# A nanobody against a SWIM-type domain from Nocardioides

An aspartate, set between a tryptophan and a cysteine on a strand of the target, drew hydrogen bonds from both CDR1 and CDR3 of our starting nanobody. The target was a SWIM-type domain-containing protein from an unclassified Nocardioides, possibly just one domain of it.

Target sequence: MKVQIRRVSKTTRRHKADGKGSTLDKAFVQGFVDGYSVICRAGKGWDCSCLDDECEHPDAIADLLHPEMLAELEDVAE

Starting nanobody: QVQLVEYGGGSVQAGGYLRLSCVASGSKFSDLNLGWYRQAPGKERELVASILSYGTTYYADSVKGRFTISRDNAKNTVYLQMNSLKPEDTAVYYCAAKISGKRGPRYWGQGTQVTVSS

Here is the predicted structure of the unmutated complex.
């Protein structure tokens, strides 16, 4: 099994250009496992391009993440 | 709960092209991960292409450069553009959907026959 992380970003608050309010860009990870893309956004859960709902590919990516980053990604709103 | 209906199958000569479409209902389309599978006689069903709700695509090696998956969220439709068709592409093509980010089943269409003759 070949596992690669491509992008990791923390949750970031981005200020709007009009000076009013902000947007929250949630934490994000993208990786590859055996050529399949694996993606997670905090609050959205994990997806794999293999489309199998019980595949092990997200776990393989999660195992490479720092525990604090993983906690941020898996902190799902109700 | 998700209903899928495929269109666009048929017969074509080698080197030709077809465009499959699949219309989804019963769930918010923008929340779906979508894909196309195919199954030829005597072979296992295989994933041909997928497109995640986020827009990321996947292609099987056998179709890279020839097939393109795309989605139109306004029309609740996923497409498979099949170019440079070969007799080996002959199969029943199935649309599939899975709700993004949640555990749950894949939903399947009834399938559409694609036949490529030499």
């Amino acid at each position: 099994m070949k596992v690669q992380i491509r992008r990791v970003s923390k949750t970031t608050r981005r200020h709007k250009a009009d000076g009013k309010g902000s947007t929250l860009d949630k934490a994000f990870v993208q990786g590859f496992v055996d050529g399949y893309s694996v993606i997670c956004r905090a609050g959205k859960g994990w997806d794999c391009s293999c489309l199998d709902d019980e595949c092990e590919h997200p776990d393989a990516i999660a195992d490479l993440l720092h525990p604090e980053m993983l906690a941020e990604l898996e902190d799902v709103a109700e | 709960q998700v209903q899928l209906v495929e269109y666009g199958g048929g017969s074509v000569q080698a080197g030709g092209y077809l465009r499959l479409s699949c219309v989804a209902s019963g769930s918010k389309f923008s929340d779906l991960n979508l894909g196309w599978y195919r199954q030829a006689p005597g072979k296992e069903r295989e994933l041909v292409a997928s497109i995640l709700s986020y827009g990321t695509t996947y292609y099987a090696d056998s179709v890279k450069g020839r097939f393109t998956i795309s989605r139109d969220n306004a029309k609740n439709t996923v497409y498979l553009q099949m170019n440079s068709l070969k007799p080996e592409d002959t199969a029943v093509y199935y649309c599939a959907a899975k709700i993004s980010g949640k555990r749950g089943p894949r939903y399947w269409g009834q399938g559409t026959q694609v036949t490529v003759s030499s």

Every structure and binding change here came from computation, and none was observed in an experiment. Both chains are numbered sequentially, with no antibody numbering scheme.

That aspartate was the target's Asp47, bonded to the binder's Asn33, Ser100 and Gly101. CDR2 lay across neighbouring strands, while the framework and CDR3 met a loop running from the target's Ser49 into an acidic stretch. A script chose the edits, applying each set to the best design so far, which we'll call the reference.

## CDR loops over the target's strands

Swapped into the starting design, L34R/S100P was predicted to impair binding severely, and the model could not place the binder reliably. The binder's Leu34 had only grazed the target's Leu51, while Ser100 had hydrogen-bonded to Asp47. Proline may have distorted CDR3, or arginine may have unsettled CDR1. The starting design remained the reference.

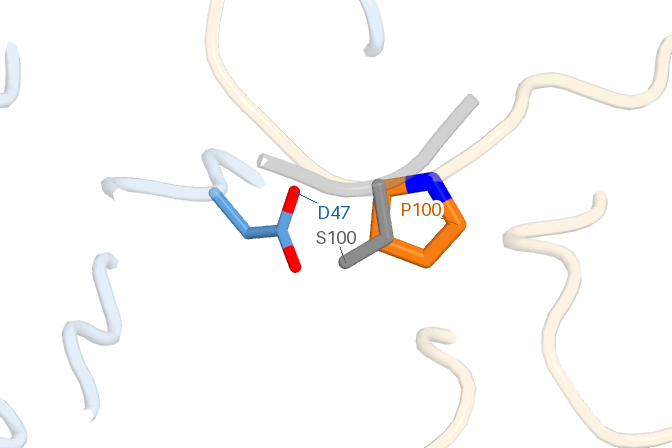
S100P beside the target's Asp47, with the old side chain gray, the new one orange and target residues blue. These views use one predicted model apiece and draw its polar contacts as dashes; a bond that most other predictions lack is treated as absent in the text.

In the Y54D/K102R variant, predicted recognition of the target was better. The binder's Tyr54 had rested on the target's Arg41, whereas Asp54 just brushed Ile39. In CDR3, Lys102 had lacked a steady partner, and Arg102 lightly touched the target's Trp46. The binder's Leu52 also settled onto Ile39, though other contacts slipped away. These modest shifts did not clearly explain the gain. Both edits entered the reference.

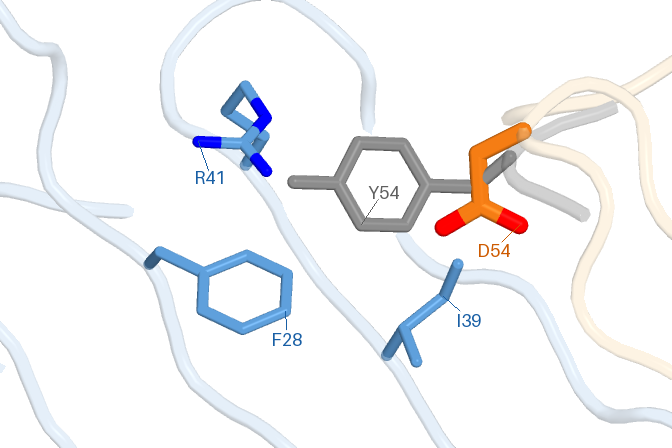
Y54D with the target's Phe28, Ile39 and Arg41.

## CDR3 along the acidic loop

The model suggested that S50Y/R103K/R106I left affinity far lower than before, with no trustworthy pose. The binder's Ser50 had bonded to the backbone of the target's Ser49, and Arg103 and Arg106 had formed salt bridges with the target's Asp59 and Asp53. Crowding by tyrosine or weaker charge pairing could have been responsible. We kept the reference.

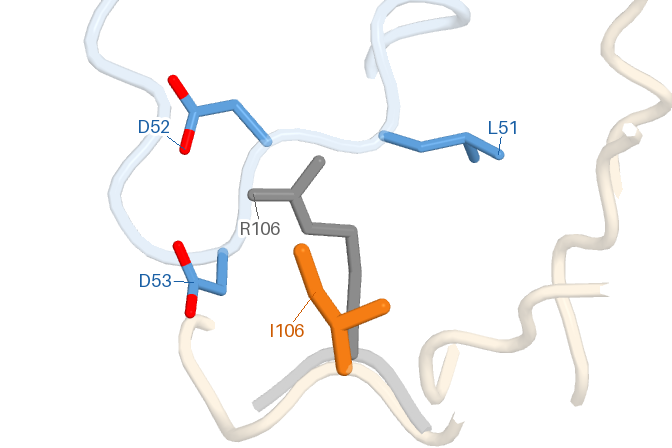
R106I near the target's Leu51, Asp52 and Asp53, with the variant laid onto the earlier pose.

The predicted outcome of G101S/R103H/G104K for engagement of the target was a large loss. The binder's Gly101 and Gly104 had used their backbones to bond with the target's Asp47 and Asp53, and Arg103 had held Cys55 and Asp59. The replacements made only glancing contacts. Glycine permits turns that other residues resist, so the loop may have lost a useful shape. The edits were dropped.

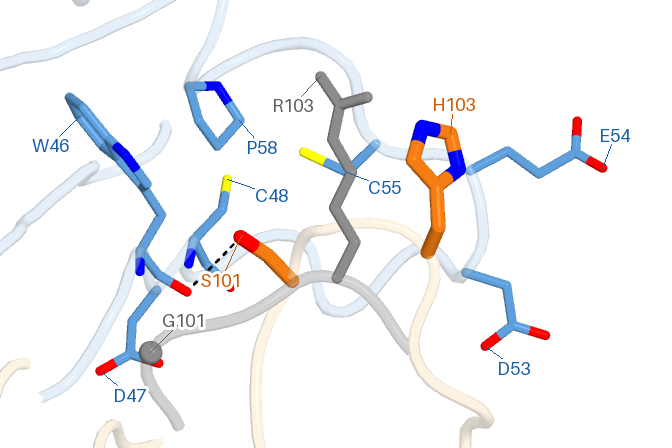
G101S/R103H near the target's Trp46, Asp47, Asp53 and Cys55, with the old binder laid onto the new pose.

Upon S100Y/G104M, the complex was predicted to form far less readily, and its geometry was uncertain. The binder's Ser100 had bonded to the target's Asp47, and Gly104 to the backbone of Asp53. Both small residues became bulky ones, plausibly too large for a loop lying so close to the target. Neither was kept.

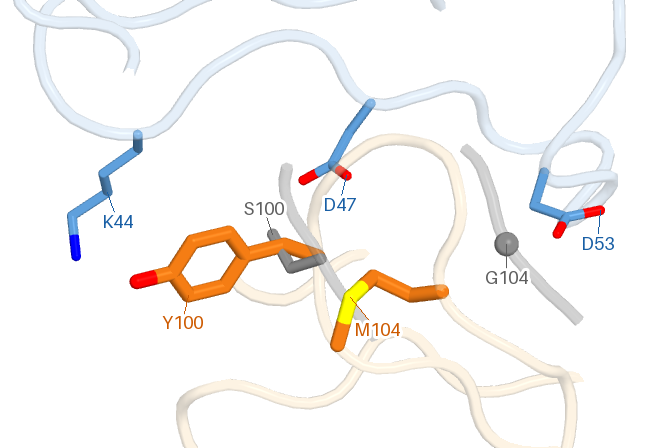
S100Y/G104M with the target's Lys44, Asp47 and Asp53.

Introduced into the reference, G101Y/G104R weakened predicted binding. Yet the binder's Tyr101 kept the backbone bond to the target's Asp47, hydrogen-bonded to Arg41 and lay along Lys44 through Asp47. Arg104 traded glycine's backbone bond for a salt bridge with the target's Glu54. Meanwhile the binder's Leu52 left Ile39 and Cys48, so the new contacts perhaps came at the expense of fit elsewhere. The reference stood.

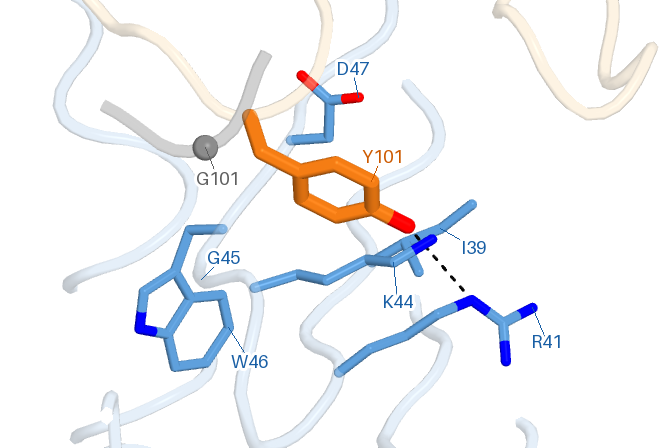
G101Y with the target's Arg41 and Lys44 through Asp47.

## Around the target's Tyr36, Ser37 and Asp47

With L34Y/T56S/I99P, modelled recognition improved. The binder's Thr56 had merely skimmed the target's Ser37 and Ile39, but Ser56 hydrogen-bonded to Ser37. Tyr34 stayed at the fringe of the target's Leu51, and Pro99 brushed Asp47 where isoleucine had no steady contact. The binder's Asp31 gained a salt bridge to Lys44, while Ser100 and Arg103 lost their links to Asp47 and Asp59. The new bond or a stiffer CDR3 might have helped, but no edit was isolated. All three joined the reference.

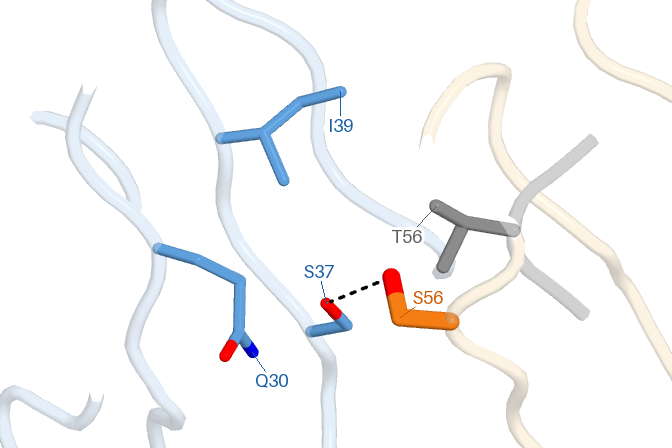
T56S with the target's Gln30, Ser37 and Ile39.

The model put affinity after N33S/Y34N/Y58R much lower than before. The binder's Ser33 preserved asparagine's bond to the target's Asp47, and Asn34 was as peripheral as Tyr34. Arg58 stayed against the target's Tyr36, as Tyr58 had, adding a hydrogen bond there and contact with Ser49. The edited positions did not account for the drop, although the binder's Arg102 came away from Asp53. Nothing was carried forward.

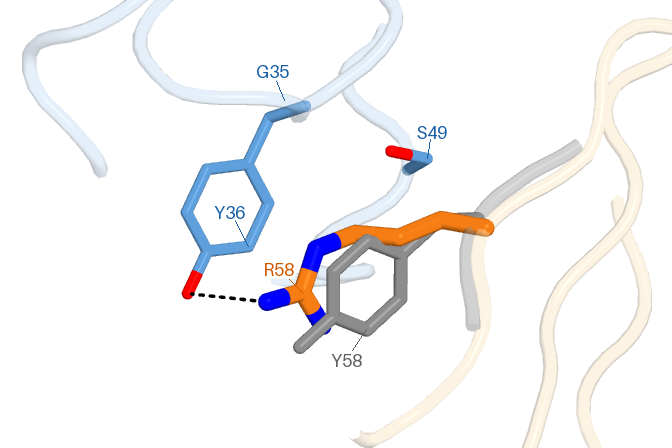
Y58R with the target's Gly35, Tyr36 and Ser49.

For Y34E/S100K/G101S, the computed outcome was a heavy loss of engagement, without a dependable pose. The binder's Tyr34 and Ser100 had made only faint contacts, but Gly101 had bonded through its backbone to the target's Lys44 and Asp47. Disturbing that close approach was one possible cause, and the new charges were another. The reference was unchanged.

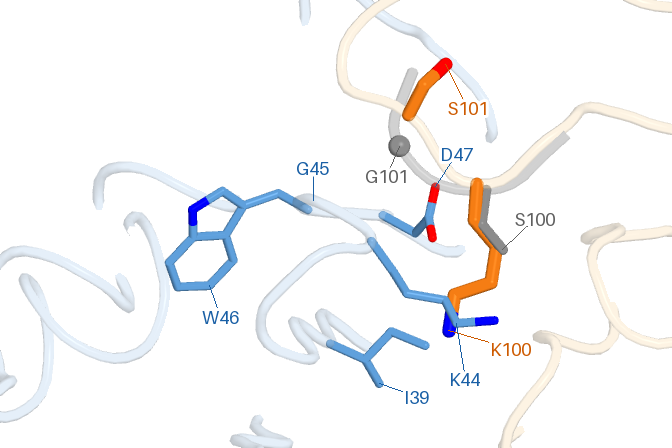
G101S/S100K near the target's Lys44, Trp46 and Asp47, with the variant laid onto the earlier pose.

After D54L/Y58E, the modelled complex formed much less readily. The binder's Asp54 had come to sit against the target's Phe28 and Ile39, and leucine, although hydrophobic like them, hardly reached either. Glu58 kept contact with the target's Tyr36 and added Ser49. The binder's Leu52 and Tyr37 lost their hold on Ser37 and Leu51, suggesting a looser fit overall. Both edits were discarded.

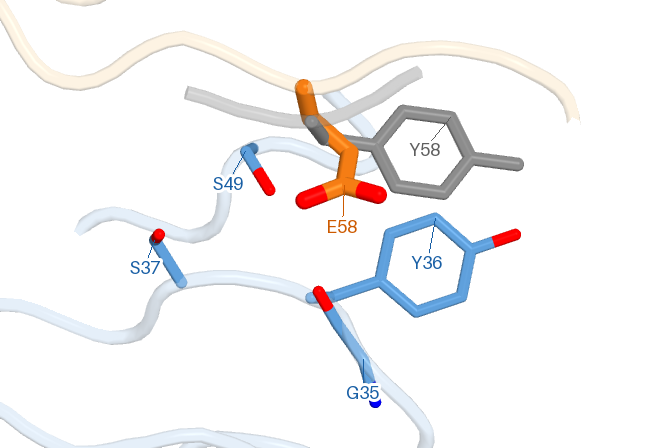
Y58E with the target's Tyr36, Ser37 and Ser49.

## CDR3 from Lys44 to Pro58 of the target

Placed in the reference, Y34L/R102I was expected to impair binding. The binder's Arg102 had by now been hydrogen-bonding to the backbone of the target's Asp52, Asp53 and Cys55 and lying against Pro58. Isoleucine, whose side chain cannot donate such bonds, only grazed Asp53. Position 34 barely met the target's Leu51 either way, making arginine's removal the likelier cause, though not a proven one. The reference held.

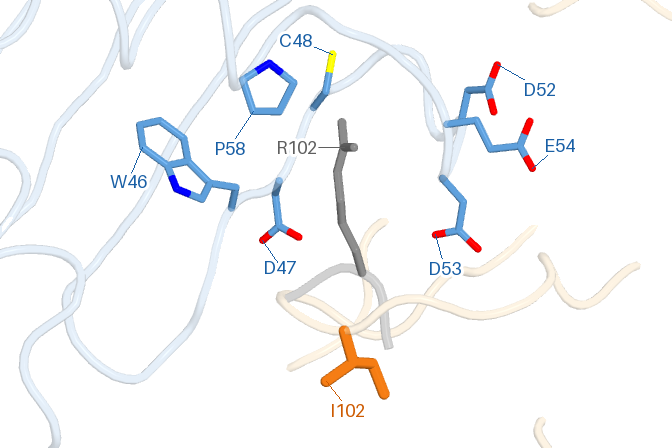
R102I with the target's Asp52, Asp53 and Pro58.

In the S50E/S100P/R102V variant, predicted recognition was far poorer, and no convincing arrangement emerged. Valine could not supply Arg102's bonds to the target's loop. Glutamate put a long, negative side chain where the binder's Ser50 had nestled against the target's Ser49 and Leu51, and proline constrained CDR3 beside Asp47. Any of these could have mattered, and none was kept.

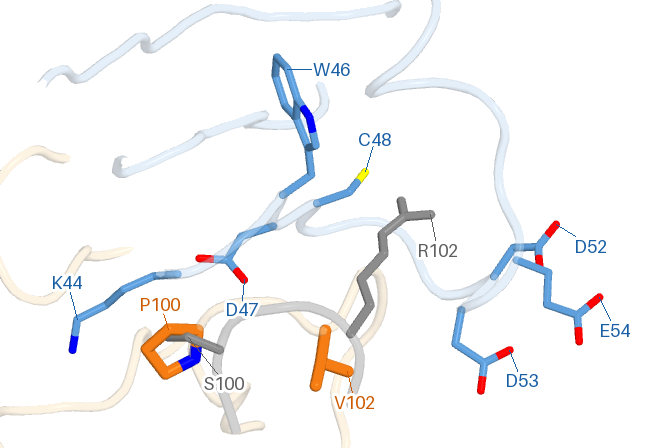
R102V/S100P with the target's Lys44, Asp47, Asp52 and Asp53.

The model suggested that D31E/S100T left affinity about where it was. The binder's Glu31 lost the salt bridge Asp31 had made with the target's Lys44, and Gly101 lost its backbone bond to that lysine too. Thr100, like serine, lightly touched Lys44 and Asp47. The links to Lys44 thus appeared dispensable. With no gain, we stayed with the reference.

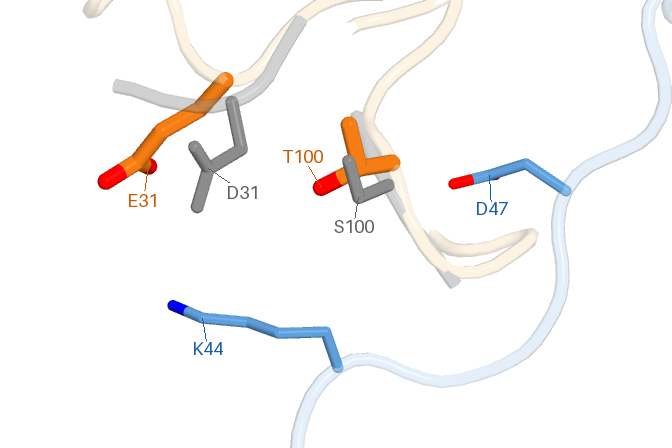
S100T/D31E with the target's Lys44 and Asp47.

The calculated result of L52K/R102K was a steep loss of engagement, with the binder's placement unresolved. Its Leu52 had covered the target's Ser37, Ile39 and Asp47 through Ser49, a snug site where a charge could be costly to bury. Lys102 preserved arginine's charge but lacked the broad guanidinium group that can bond to several backbone oxygens at once. The pair was dropped.

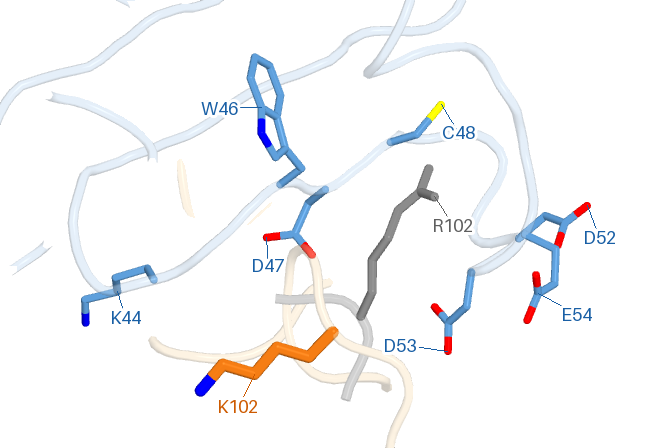
R102K near the target's Trp46, Asp52 and Asp53, with the variant laid onto the earlier pose.

Upon D54E/K98R/R102L, the complex was computed to form far less readily. The binder's Glu54 kept the target's Ile39 but lost Phe28. Arg98 exchanged lysine's salt bridge to Asp53 for bonds to the backbone of the target's Asp52 and Asp53. Leu102 lay on Trp46 and Asp47, away from the loop arginine had gripped. Those new contacts apparently could not replace the old ones, and the reference remained.

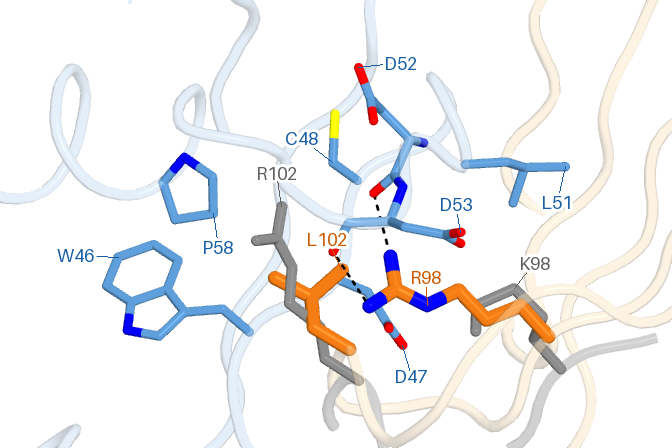
R102L/K98R with the target's Trp46, Asp47, Asp52 and Asp53.

Added to the reference, G101K/R103T sharply reduced predicted binding. The binder's Lys101 only skimmed the target's Lys44 and Asp47, where glycine had made backbone bonds, and Arg102 stopped resting on Asp53. Position 103 made just a light contact before and after. This pointed again toward the glycine, although it was never changed alone. Neither edit was retained.

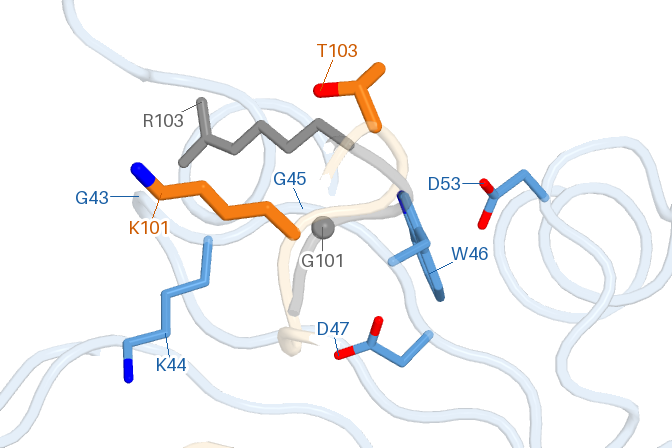
G101K/R103T with the target's Gly43, Lys44, Asp47 and Asp53.

## The face at the target's Tyr36 and Ser49

With Y58D/R106W, modelled recognition was much poorer. The binder's Asp58 kept tyrosine's contact with the target's Tyr36 and hydrogen-bonded to Ser49. Trp106 leaned on the target's Leu51 but lost arginine's bond to its backbone, and the binder's Ser56 let go of Ser37. Adding a negative charge and removing a positive one may have suited this acidic surface badly. We kept the reference.

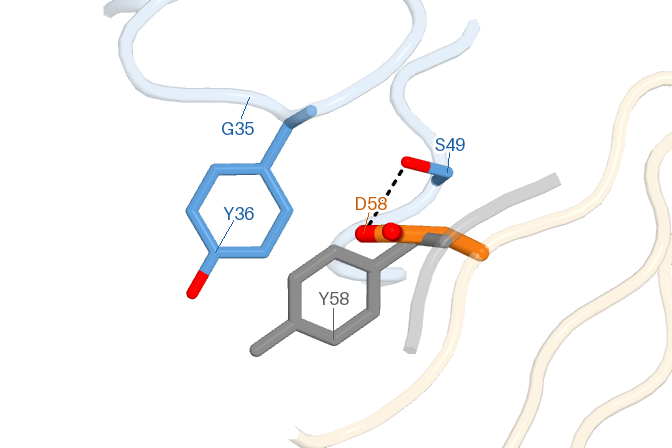
Y58D with the target's Gly35, Tyr36 and Ser49.

The model suggested that S53T/Y58S left affinity higher than before. The binder's Thr53 brushed the target's Ile39, much as serine had. Ser58 preserved the contact with Tyr36 and added a hydrogen bond to the target's Ser49, while the links to Lys44 disappeared. Asp58 had also bonded to Ser49, so that bond alone was no guarantee. A small, neutral side chain may have fitted better, though Thr53 could have contributed. Both edits were carried forward.

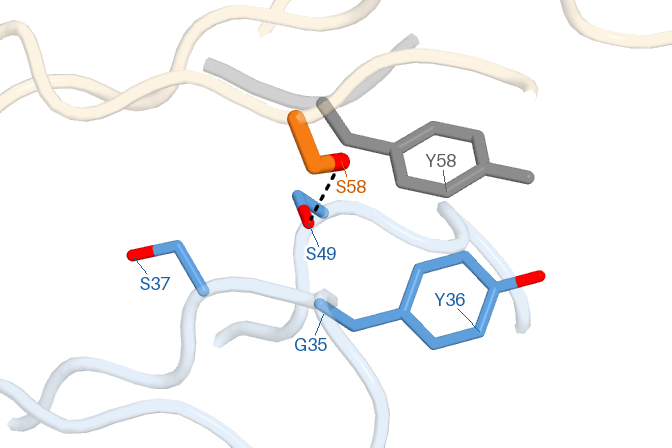
Y58S with the target's Tyr36, Ser37 and Ser49.

## The interface as a whole

That design, carrying L34Y/S53T/Y54D/T56S/Y58S/I99P/K102R, was the best overall. It was predicted to bind far better than the start, with a confidently modelled interface.

Final nanobody: QVQLVEYGGGSVQAGGYLRLSCVASGSKFSDLNYGWYRQAPGKERELVASILTDGSTSYADSVKGRFTISRDNAKNTVYLQMNSLKPEDTAVYYCAAKPSGRRGPRYWGQGTQVTVSS

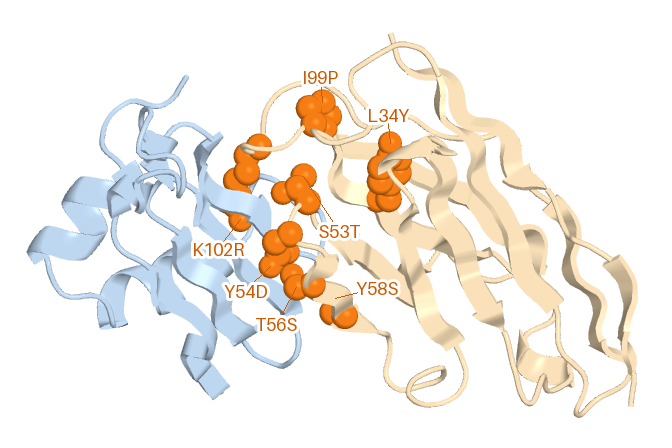
The final complex, with the target pale blue, the binder pale orange and side chains that differ from the start as orange spheres.

So what did this target want? Because edits came in groups, the preferences were inferences. In CDR3, the predictions favored arginine at 102, reaching the backbone of the target's Asp53 and Cys55, and glycine at 101, whose backbone joined Asn33 in bonding to Asp47. Lys98 paired with the target's Asp53, and Arg106 bonded to the backbone of Leu51.

In CDR2, they favored hydrophobic Leu52 over the strands, with small hydroxyl side chains around it: Ser50 and Ser58 for the target's Ser49, and Ser56 for its Ser37. The binder's Asp54 finished against Phe28 and Ile39, in a salt bridge with the target's Arg7. Framework Tyr37 and Leu47 covered the target's Leu51 and Cys50.

The predictions argued against replacing the binder's Gly101, Gly104 or Arg102, against proline or bulk at 100, against large residues at 50, and against charge at 52 or 58. They favored a close-fitting CDR2 and a positively charged CDR3 that kept its glycines.